Student: What chemical problem does this site on the RNA polymerase subunit sigma from Verrucomicrobiota pose for a 71-residue minibinder?

The target: MNHPERKQHNQFLRLYVDNEESLRGYVRSLLPTLEDAREVMQNTAAILWKKFDQLDDPKNFRKWAFGVARFEVLSYRRDKARDRHIFSEELIIQLAGEAEKLSEQKMDEIKALKKCLNKLPEKQRALVSEAYSDQIKINEIAKREGRSAMSVYKVLHRARMALANCVQNTLKTEEGWA

The starting binder: MSLLEKLKEAVENGDLELIKELILQIDFENFPGSKEDISNIKEFINEFISSDDPEEKQMYAQFIIFIMEQQ

Here is the predicted structure of the unmutated complex.
């Protein structure tokens, strides 16, 4: 095999360049400062480079890269164990859906969602956080609070509608402030 | 496409007749969720069918999707 390392090197660079801006936006939306995002992005890039030849199918690069970025965000927060008001990174990632479906235009929406989650009343914010945590089911929340499952689902629905409206309004306001 | 993926697409498109067809195809005998999850889905289906409000129908379909996604 002639030049196998050069072929893998060139393949990595093409895949990384194609996804770099989306990865950077994703990481930036999950951390409180640009400096934090830059550090995590550097660590992510280094890991992707070092482990690229362990990737079985290059078609999975985007899914794999976003998985690495997510892990590096979580590790960075654990290492930085400072009391920063980063609203649940796991919640933000789960609410944004699967990472490989995120586009650059979706990054502004994730940023707005993070701000809007902080504006929710405490009980609604707690419900959204618990419902998406995989640690407790809606039926258990309902039992704990002495409510029907239907009423908890309806509260969750209202919280999601309020979040959607807040995100839309935040995107309009931020565009107007530029 | 899985039943869940078809249902999510139908909800996104606002296709209430397709949503109705899909939620009636849920295989409760082989559903991976708890008996409580199944009971909730059945309640939401009944509310979907009996509602005259398209927004309520969408809401109940979204509740069904939420349970199915947690499996």
């Amino acid at each position: 095999m002639n030049h196998p390392e050069r072929k893998q090197h060139n393949q990595f660079l093409r895949l990384y360049v194609d996804n770099e801006e989306s990865l950077r936006g994703y990481v930036r939306s999950l951390l409180p400062t640009l400096e934090d995002a830059r550090e995590v992005m550097q660590n992510t890039a280094a890991i992707l480079w070092k482990k690229f030849d362990q990737l079985d199918d290059p078609k999975n690069f985007r899914k794999w890269a976003f998985g690495v970025a997510r892990f590096e965000v979580l590790s960075y927060r654990r290492d930085k164990a400072r009391d920063r008001h980063i609203f649940s990174e796991e919640l933000i990632i789960q609410l944004a859906g699967e990472a490989e479906k995120l586009s650059e235009q979706k990054m502004d929406e994730i940023k707005a969602l993070k701000k809007c989650l902080n504006k929710l009343p405490e009980k609604q914010r707690a419900l959204v956080s618990e419902a998406y945590s995989d640690q407790i089911k809606i039926n258990e929340i309902a039992k704990r609070e002495g409510r029907s499952a239907m009423s908890v689902y309806k509260v969750l629905h209202r919280a999601r509608m309020a979040l959607a409206n807040c995100v839309q309004n935040t995107l309009k306001t931020e565009e107007g402030w530029a | 496409m899985s039943l869940l993926e078809k249902l999510k697409e139908a909800v996104e498109n606002g296709d209430l007749e397709l949503i109705k067809e899909l939620i009636l195809q849920i295989d409760f005998e082989n559903f991976p969720g708890s008996k409580e999850d199944i009971s909730n889905i059945k309640e939401f289906i009944n509310e979907f069918i009996s509602s005259d409000d398209p927004e309520e129908k969408q809401m109940y379909a979204q509740f069904i999707i939420f349970i199915m996604e947690q499996q």

Tutor: The binder has to cover greasy side chains while accommodating the charged ones beside them. The target's Tyr132, Ile138, Met150, Tyr153 and Leu156 lie near its basic Lys137, Lys154 and Arg160, and the binder meets this surface with helices 3 and 4. All the structures are computed and all effects on binding predicted, not measured.

Student: Does editing the binder's tyrosine 60 to leucine do anything to binding at all?

Tutor: Yes, it is predicted to weaken it. Tyr60, on helix 4, rests against the target's Met150. Leucine may cover that methionine less well, but the variant cannot be placed reliably, so this is only an inference. The starting design remains our baseline.

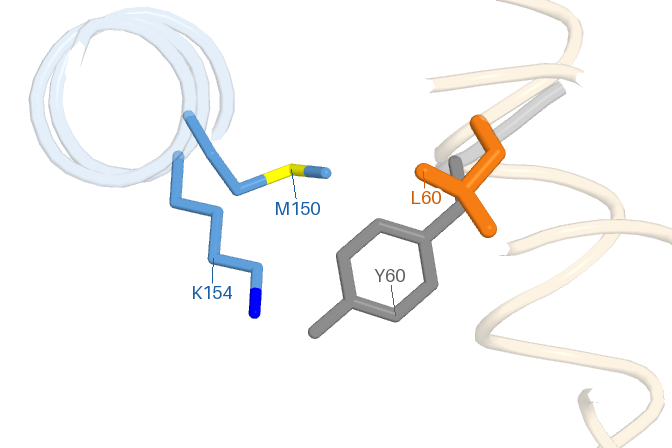
Tyrosine 60 to leucine, with the old side chain gray, the new one orange, and the target's Met150 and Lys154 blue. Here and below, any dashes link polar atoms that lie close in one sampled model; a bond that most other predictions lack is treated as absent in the text.

Student: Will aspartate 37 to glutamate let the binder engage the target more strongly?

Tutor: Yes, more strongly, by prediction. Both acids form a salt bridge from helix 3 to the target's Lys137. Glutamate is one methylene longer, which may let it reach the lysine more comfortably. This edit joins the baseline.

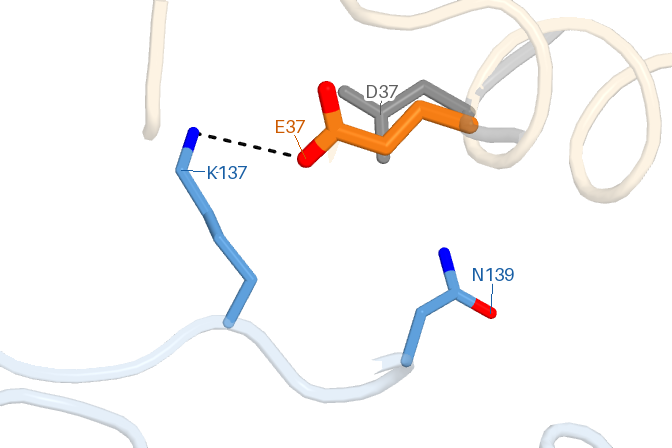
Aspartate 37 to glutamate, with the target's Lys137 and Asn139.

Student: Quick sanity check on asparagine 40 to leucine, phenylalanine 44 to threonine, methionine 59 to glutamine and phenylalanine 66 to tyrosine, together: gain, loss, or wash?

Tutor: A large predicted loss, so the baseline stays. In it, Asn40 hydrogen-bonds to the target's Asn139, Phe44 covers Met150 and Tyr153, Met59 lies against Lys154 and His157, and Phe66 nestles among Ala131, Tyr132, Ile138, Tyr153 and Leu156. Removing a hydrogen-bonding group while making greasy contacts more polar could spoil the fit, but the new arrangement is uncertain and no single edit can be blamed.

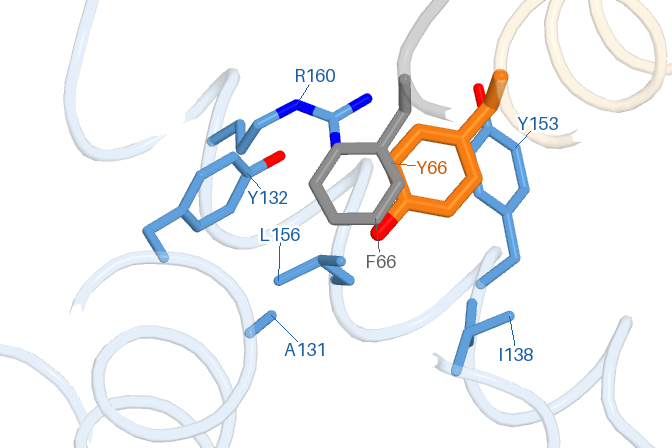
Phenylalanine 66 to tyrosine, with target residues including Tyr132, Ile138, Tyr153 and Leu156.

Student: Does binding change with methionine 59 to leucine, tyrosine 60 to phenylalanine, glutamine 62 to lysine and phenylalanine 66 to glutamate?

Tutor: Yes, it is predicted to weaken greatly, and the edits are dropped. No dependable complex emerges. The binder's Gln62 only grazes the target's His157 and Arg160, so lysine might meet repulsion there, while glutamate puts charge where Phe66 fills a hydrophobic patch. Altered packing at binder positions 59 and 60 could also contribute.

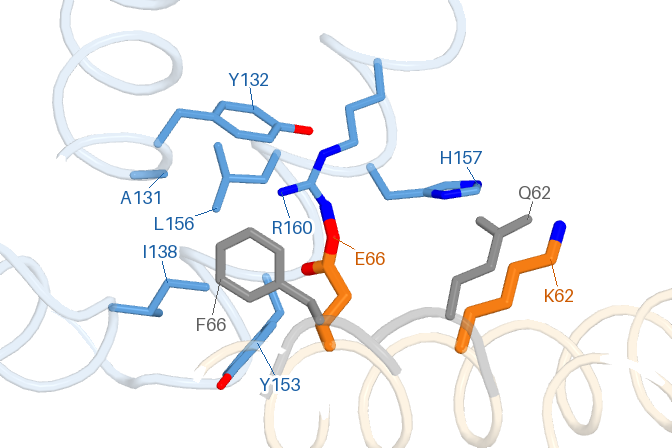
Phenylalanine 66 to glutamate and glutamine 62 to lysine, with target residues including Tyr153, His157 and Arg160.

Student: Will phenylalanine 66 to glutamate alone give a stronger grip?

Tutor: No, a weaker one is expected. Glu66 makes a salt bridge with the target's Arg160, but the ring's hydrophobic contacts vanish, as does the contact between the binder's Glu36 and the target's Asn139. The charge pair apparently cannot repay the lost packing, and Phe66 stays.

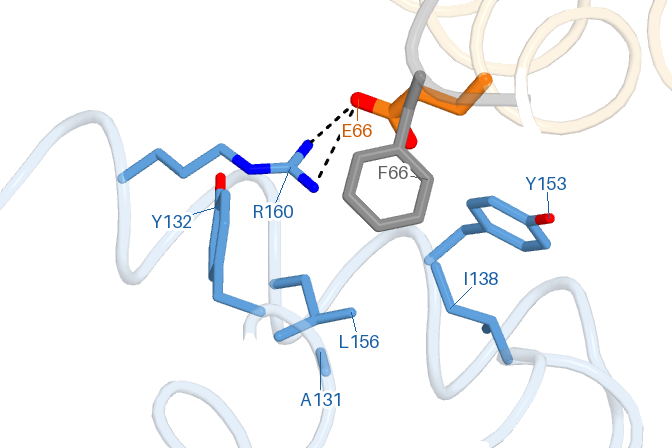
Phenylalanine 66 to glutamate, with target residues including Tyr132, Tyr153 and Arg160.

Student: Glutamate 37 to glutamine: gain, loss, or wash?

Tutor: A predicted loss. The salt bridge gives way to glancing contact with the target's Lys137 and Asn139. Glutamine has similar length but is neutral, which suggests that charge matters here as well as reach. The baseline keeps Glu37.

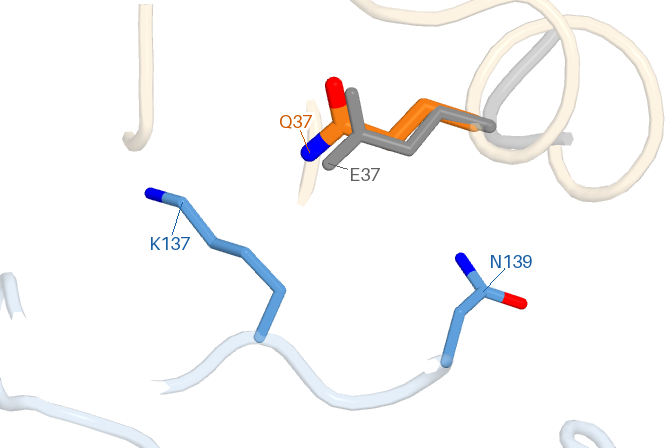
Glutamate 37 to glutamine, with the target's Lys137 and Asn139.

Student: Does combining glutamate 36 to arginine, glutamate 37 to asparagine, phenylalanine 66 to leucine and isoleucine 67 to valine affect binding?

Tutor: Yes, modelled binding falls sharply, so none is kept. In the baseline, Glu36 touches the target's Asn139 and pairs with Lys143, Glu37 pairs with Lys137, and Ile67 joins Phe66 against Tyr153. The variant's position is unresolved, but it plausibly suffers from losing acids beside lysines and from shrinking its hydrophobic side chains.

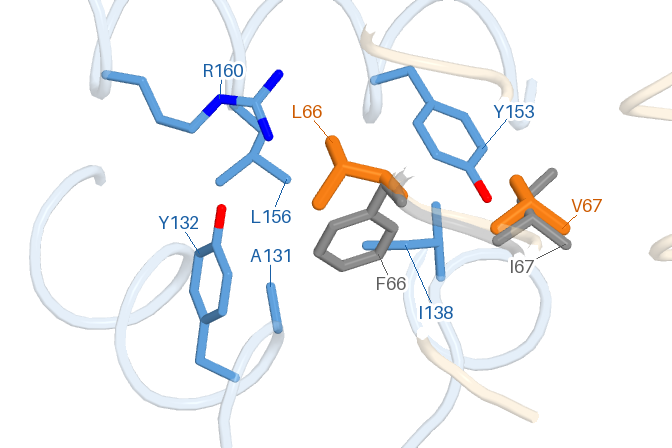
Phenylalanine 66 to leucine and isoleucine 67 to valine, overlaid on the earlier design's pose, with target residues including Ile138 and Tyr153.

Student: Will the binder hold more strongly with phenylalanine 44 to leucine, glutamate 47 to valine, phenylalanine 63 to valine and phenylalanine 66 to arginine?

Tutor: No, far less strongly by prediction, leaving the baseline unchanged. These phenylalanines all touch the target's Tyr153, with Phe63 also against Lys154 and His157, whereas Glu47 just brushes Met150. Replacing the rings together probably strips much of the hydrophobic face, though there is no trustworthy new complex to inspect.

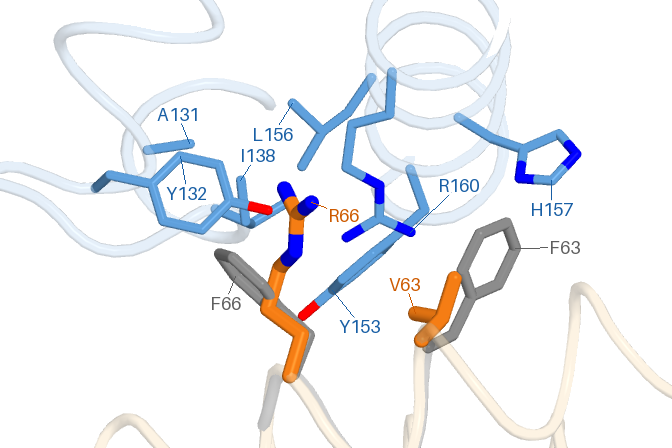
Phenylalanine 66 to arginine and phenylalanine 63 to valine, overlaid on the earlier design's pose, with target residues including Tyr153, His157 and Arg160.

Student: Quick check on methionine 59 to tyrosine: gain, loss, or wash?

Tutor: A large computed loss, so Met59 stays. Its flexible chain lies along the target's Lys154 and His157, where a rigid, bulky ring may not fit. That is tentative, since the variant has no reliable placement.

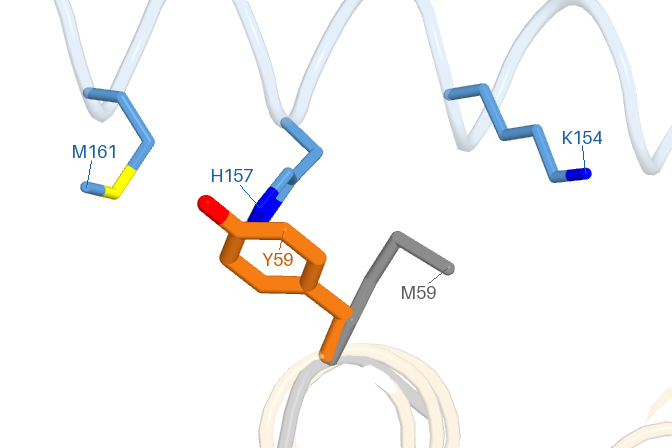
Methionine 59 to tyrosine, overlaid on the earlier design's pose, with the target's Lys154, His157 and Met161.

Student: Does glutamine 70 to arginine do anything to binding?

Tutor: Yes, it is predicted to strengthen it. Near the end of helix 4, Gln70 hydrogen-bonds to the backbone of the target's Ala131. In this model, Arg70 instead leans on Tyr132, and its long chain and flat guanidinium group may suit that aromatic surface. Arg70 joins Glu37 in the baseline.

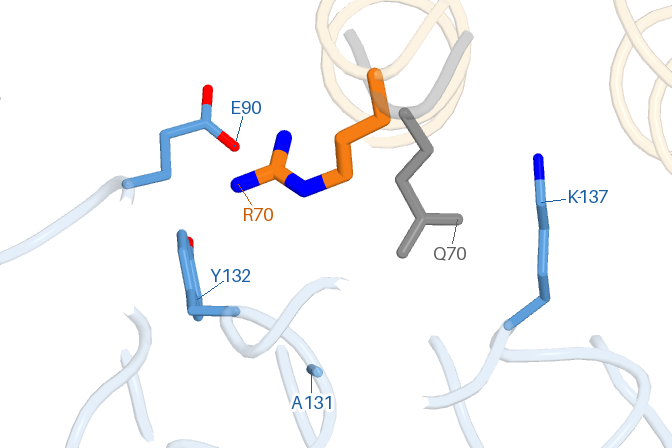
Glutamine 70 to arginine, with the target's Glu90, Ala131, Tyr132 and Lys137.

Student: Will phenylalanine 63 to tyrosine let the binder engage more strongly?

Tutor: No, much less strongly in the prediction, and it is discarded. Either ring contacts the target's Tyr153, Lys154 and His157, so the contacts don't explain the drop. One possibility is the cost of burying a hydroxyl without a partner.

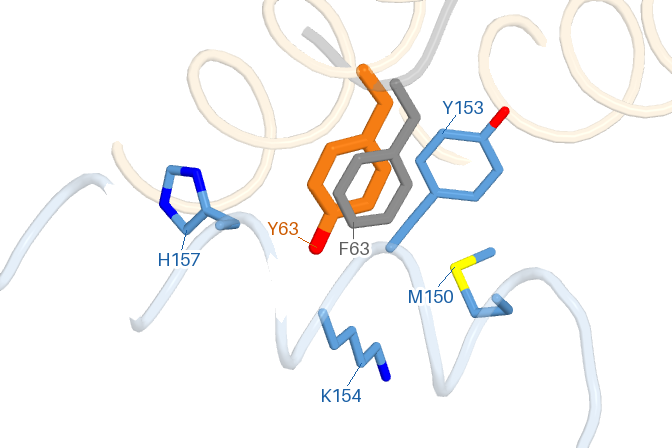
Phenylalanine 63 to tyrosine, with the target's Met150, Tyr153, Lys154 and His157.

Student: And phenylalanine 66 to glutamate, now with Arg70 present: gain, loss, or wash?

Tutor: A predicted loss again. Glu66 trades the hydrophobic patch for a salt bridge to the target's Arg160. The binder's Tyr60 picks up the target's Lys154, but Arg70 loses Tyr132, hinting that the ring helps seat the helix end. The baseline keeps Phe66.

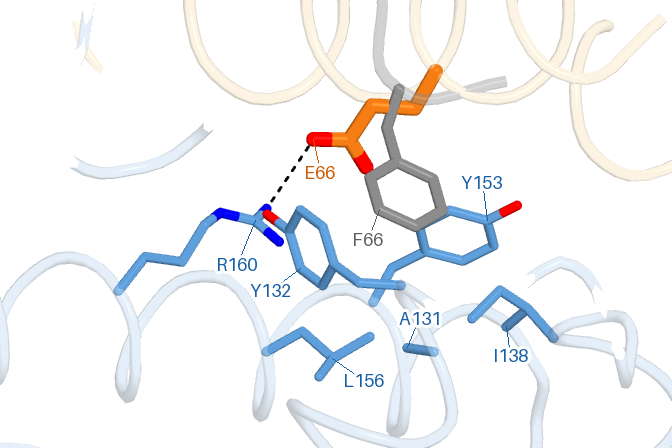
Phenylalanine 66 to glutamate, with target residues including Ala131, Tyr132 and Arg160.

Student: Does a step combining glutamate 12 to alanine, glutamate 36 to aspartate, glutamine 62 to aspartate and phenylalanine 63 to methionine change binding?

Tutor: Yes, predicted binding strengthens, and all four enter the baseline. Where Gln62 only skims the target's His157, Asp62 sits against it, hydrogen-bonds to it and forms a salt bridge with Arg160. Met63 keeps the target's Tyr153 and Lys154 but gives up His157. Binder position 36 still touches Asn139, and position 12, on helix 1, has no lasting target contact either way. The binder's Asn40 and Tyr60 also gain contacts, with Tyr153 and Lys154 respectively. Asp62 is a tempting explanation, but this step cannot isolate it.

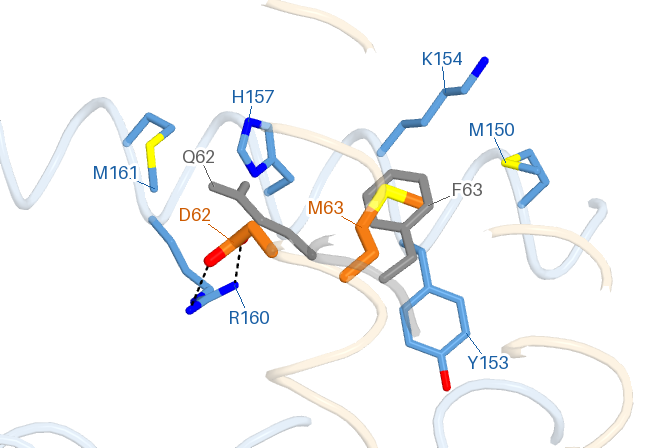
Phenylalanine 63 to methionine and glutamine 62 to aspartate, with target residues including Tyr153, Lys154, His157 and Arg160.

Student: Will glutamate 56 to aspartate make the binder hold more strongly?

Tutor: No, about as strongly, by prediction. Neither acid keeps in contact with the target from this spot on helix 4, so the length probably matters little. The baseline retains Glu56.

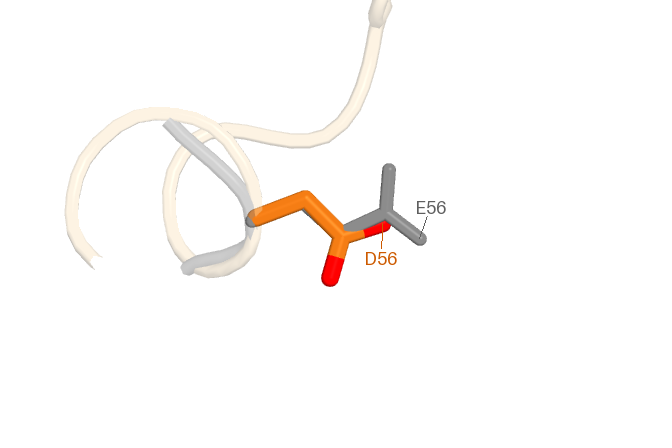
Glutamate 56 to aspartate, with no target residue near enough to draw.

Student: Quick sanity check on glycine 14 to lysine: gain, loss, or wash?

Tutor: A predicted wash, so Gly14 stays. This loop position makes no persistent target contact with either residue. The binder's Phe66 loses touch with the target's Ala131, apparently at little cost.

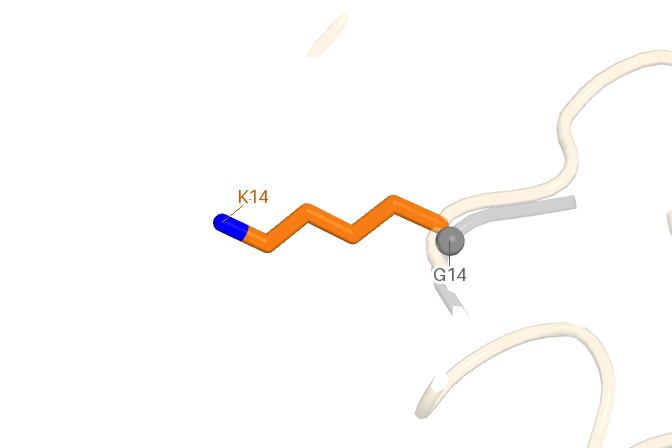
Glycine 14 to lysine, with no target residue near enough to draw.

Student: Which design comes out best overall?

Tutor: The one carrying glutamate 12 to alanine, glutamate 36 to aspartate, aspartate 37 to glutamate, glutamine 62 to aspartate, phenylalanine 63 to methionine and glutamine 70 to arginine. It is predicted to bind far better than the start, and its interface is modelled with confidence.

Its sequence: MSLLEKLKEAVANGDLELIKELILQIDFENFPGSKDEISNIKEFINEFISSDDPEEKQMYADMIIFIMERQ

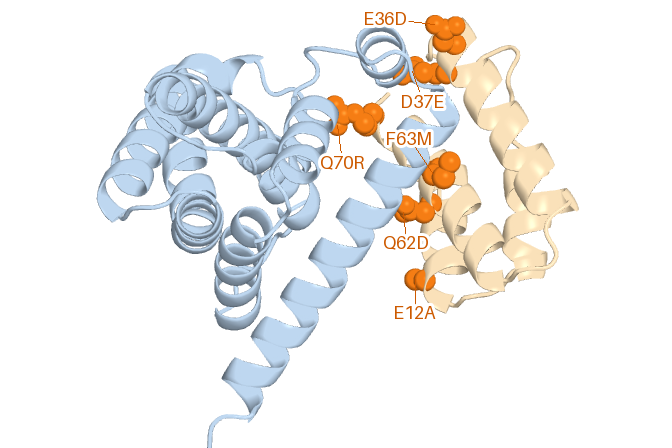
The whole final complex, with the target pale blue, the binder pale orange and side chains that differ from the start as orange spheres.

Student: So what does this target want from a binder?

Tutor: The predictions favor a hydrophobic center. The binder's Phe66 fills the patch around the target's Tyr132, Ile138, Tyr153 and Leu156, while Phe44, Met63 and Ile67 gather around Tyr153. Flexible Met59 lies along the target's Lys154 and His157, and aromatic Tyr60 covers Met150 and Lys154.

Around that center, they favor matched polar groups: the binder's Glu37 for the target's Lys137, Asn40 for Asn139 and, as part of a combined step, Asp62 for His157 and Arg160. In the final model, the binder's Arg70 rests on Tyr132, hydrogen-bonds to the Ala131 backbone and pairs with Asp134.

On the binder, they disfavor neutral glutamine at 37, tyrosine at 59 or 63, leucine at 60, replacing several central hydrophobic residues at once, and trading the ring at 66 for a salt bridge.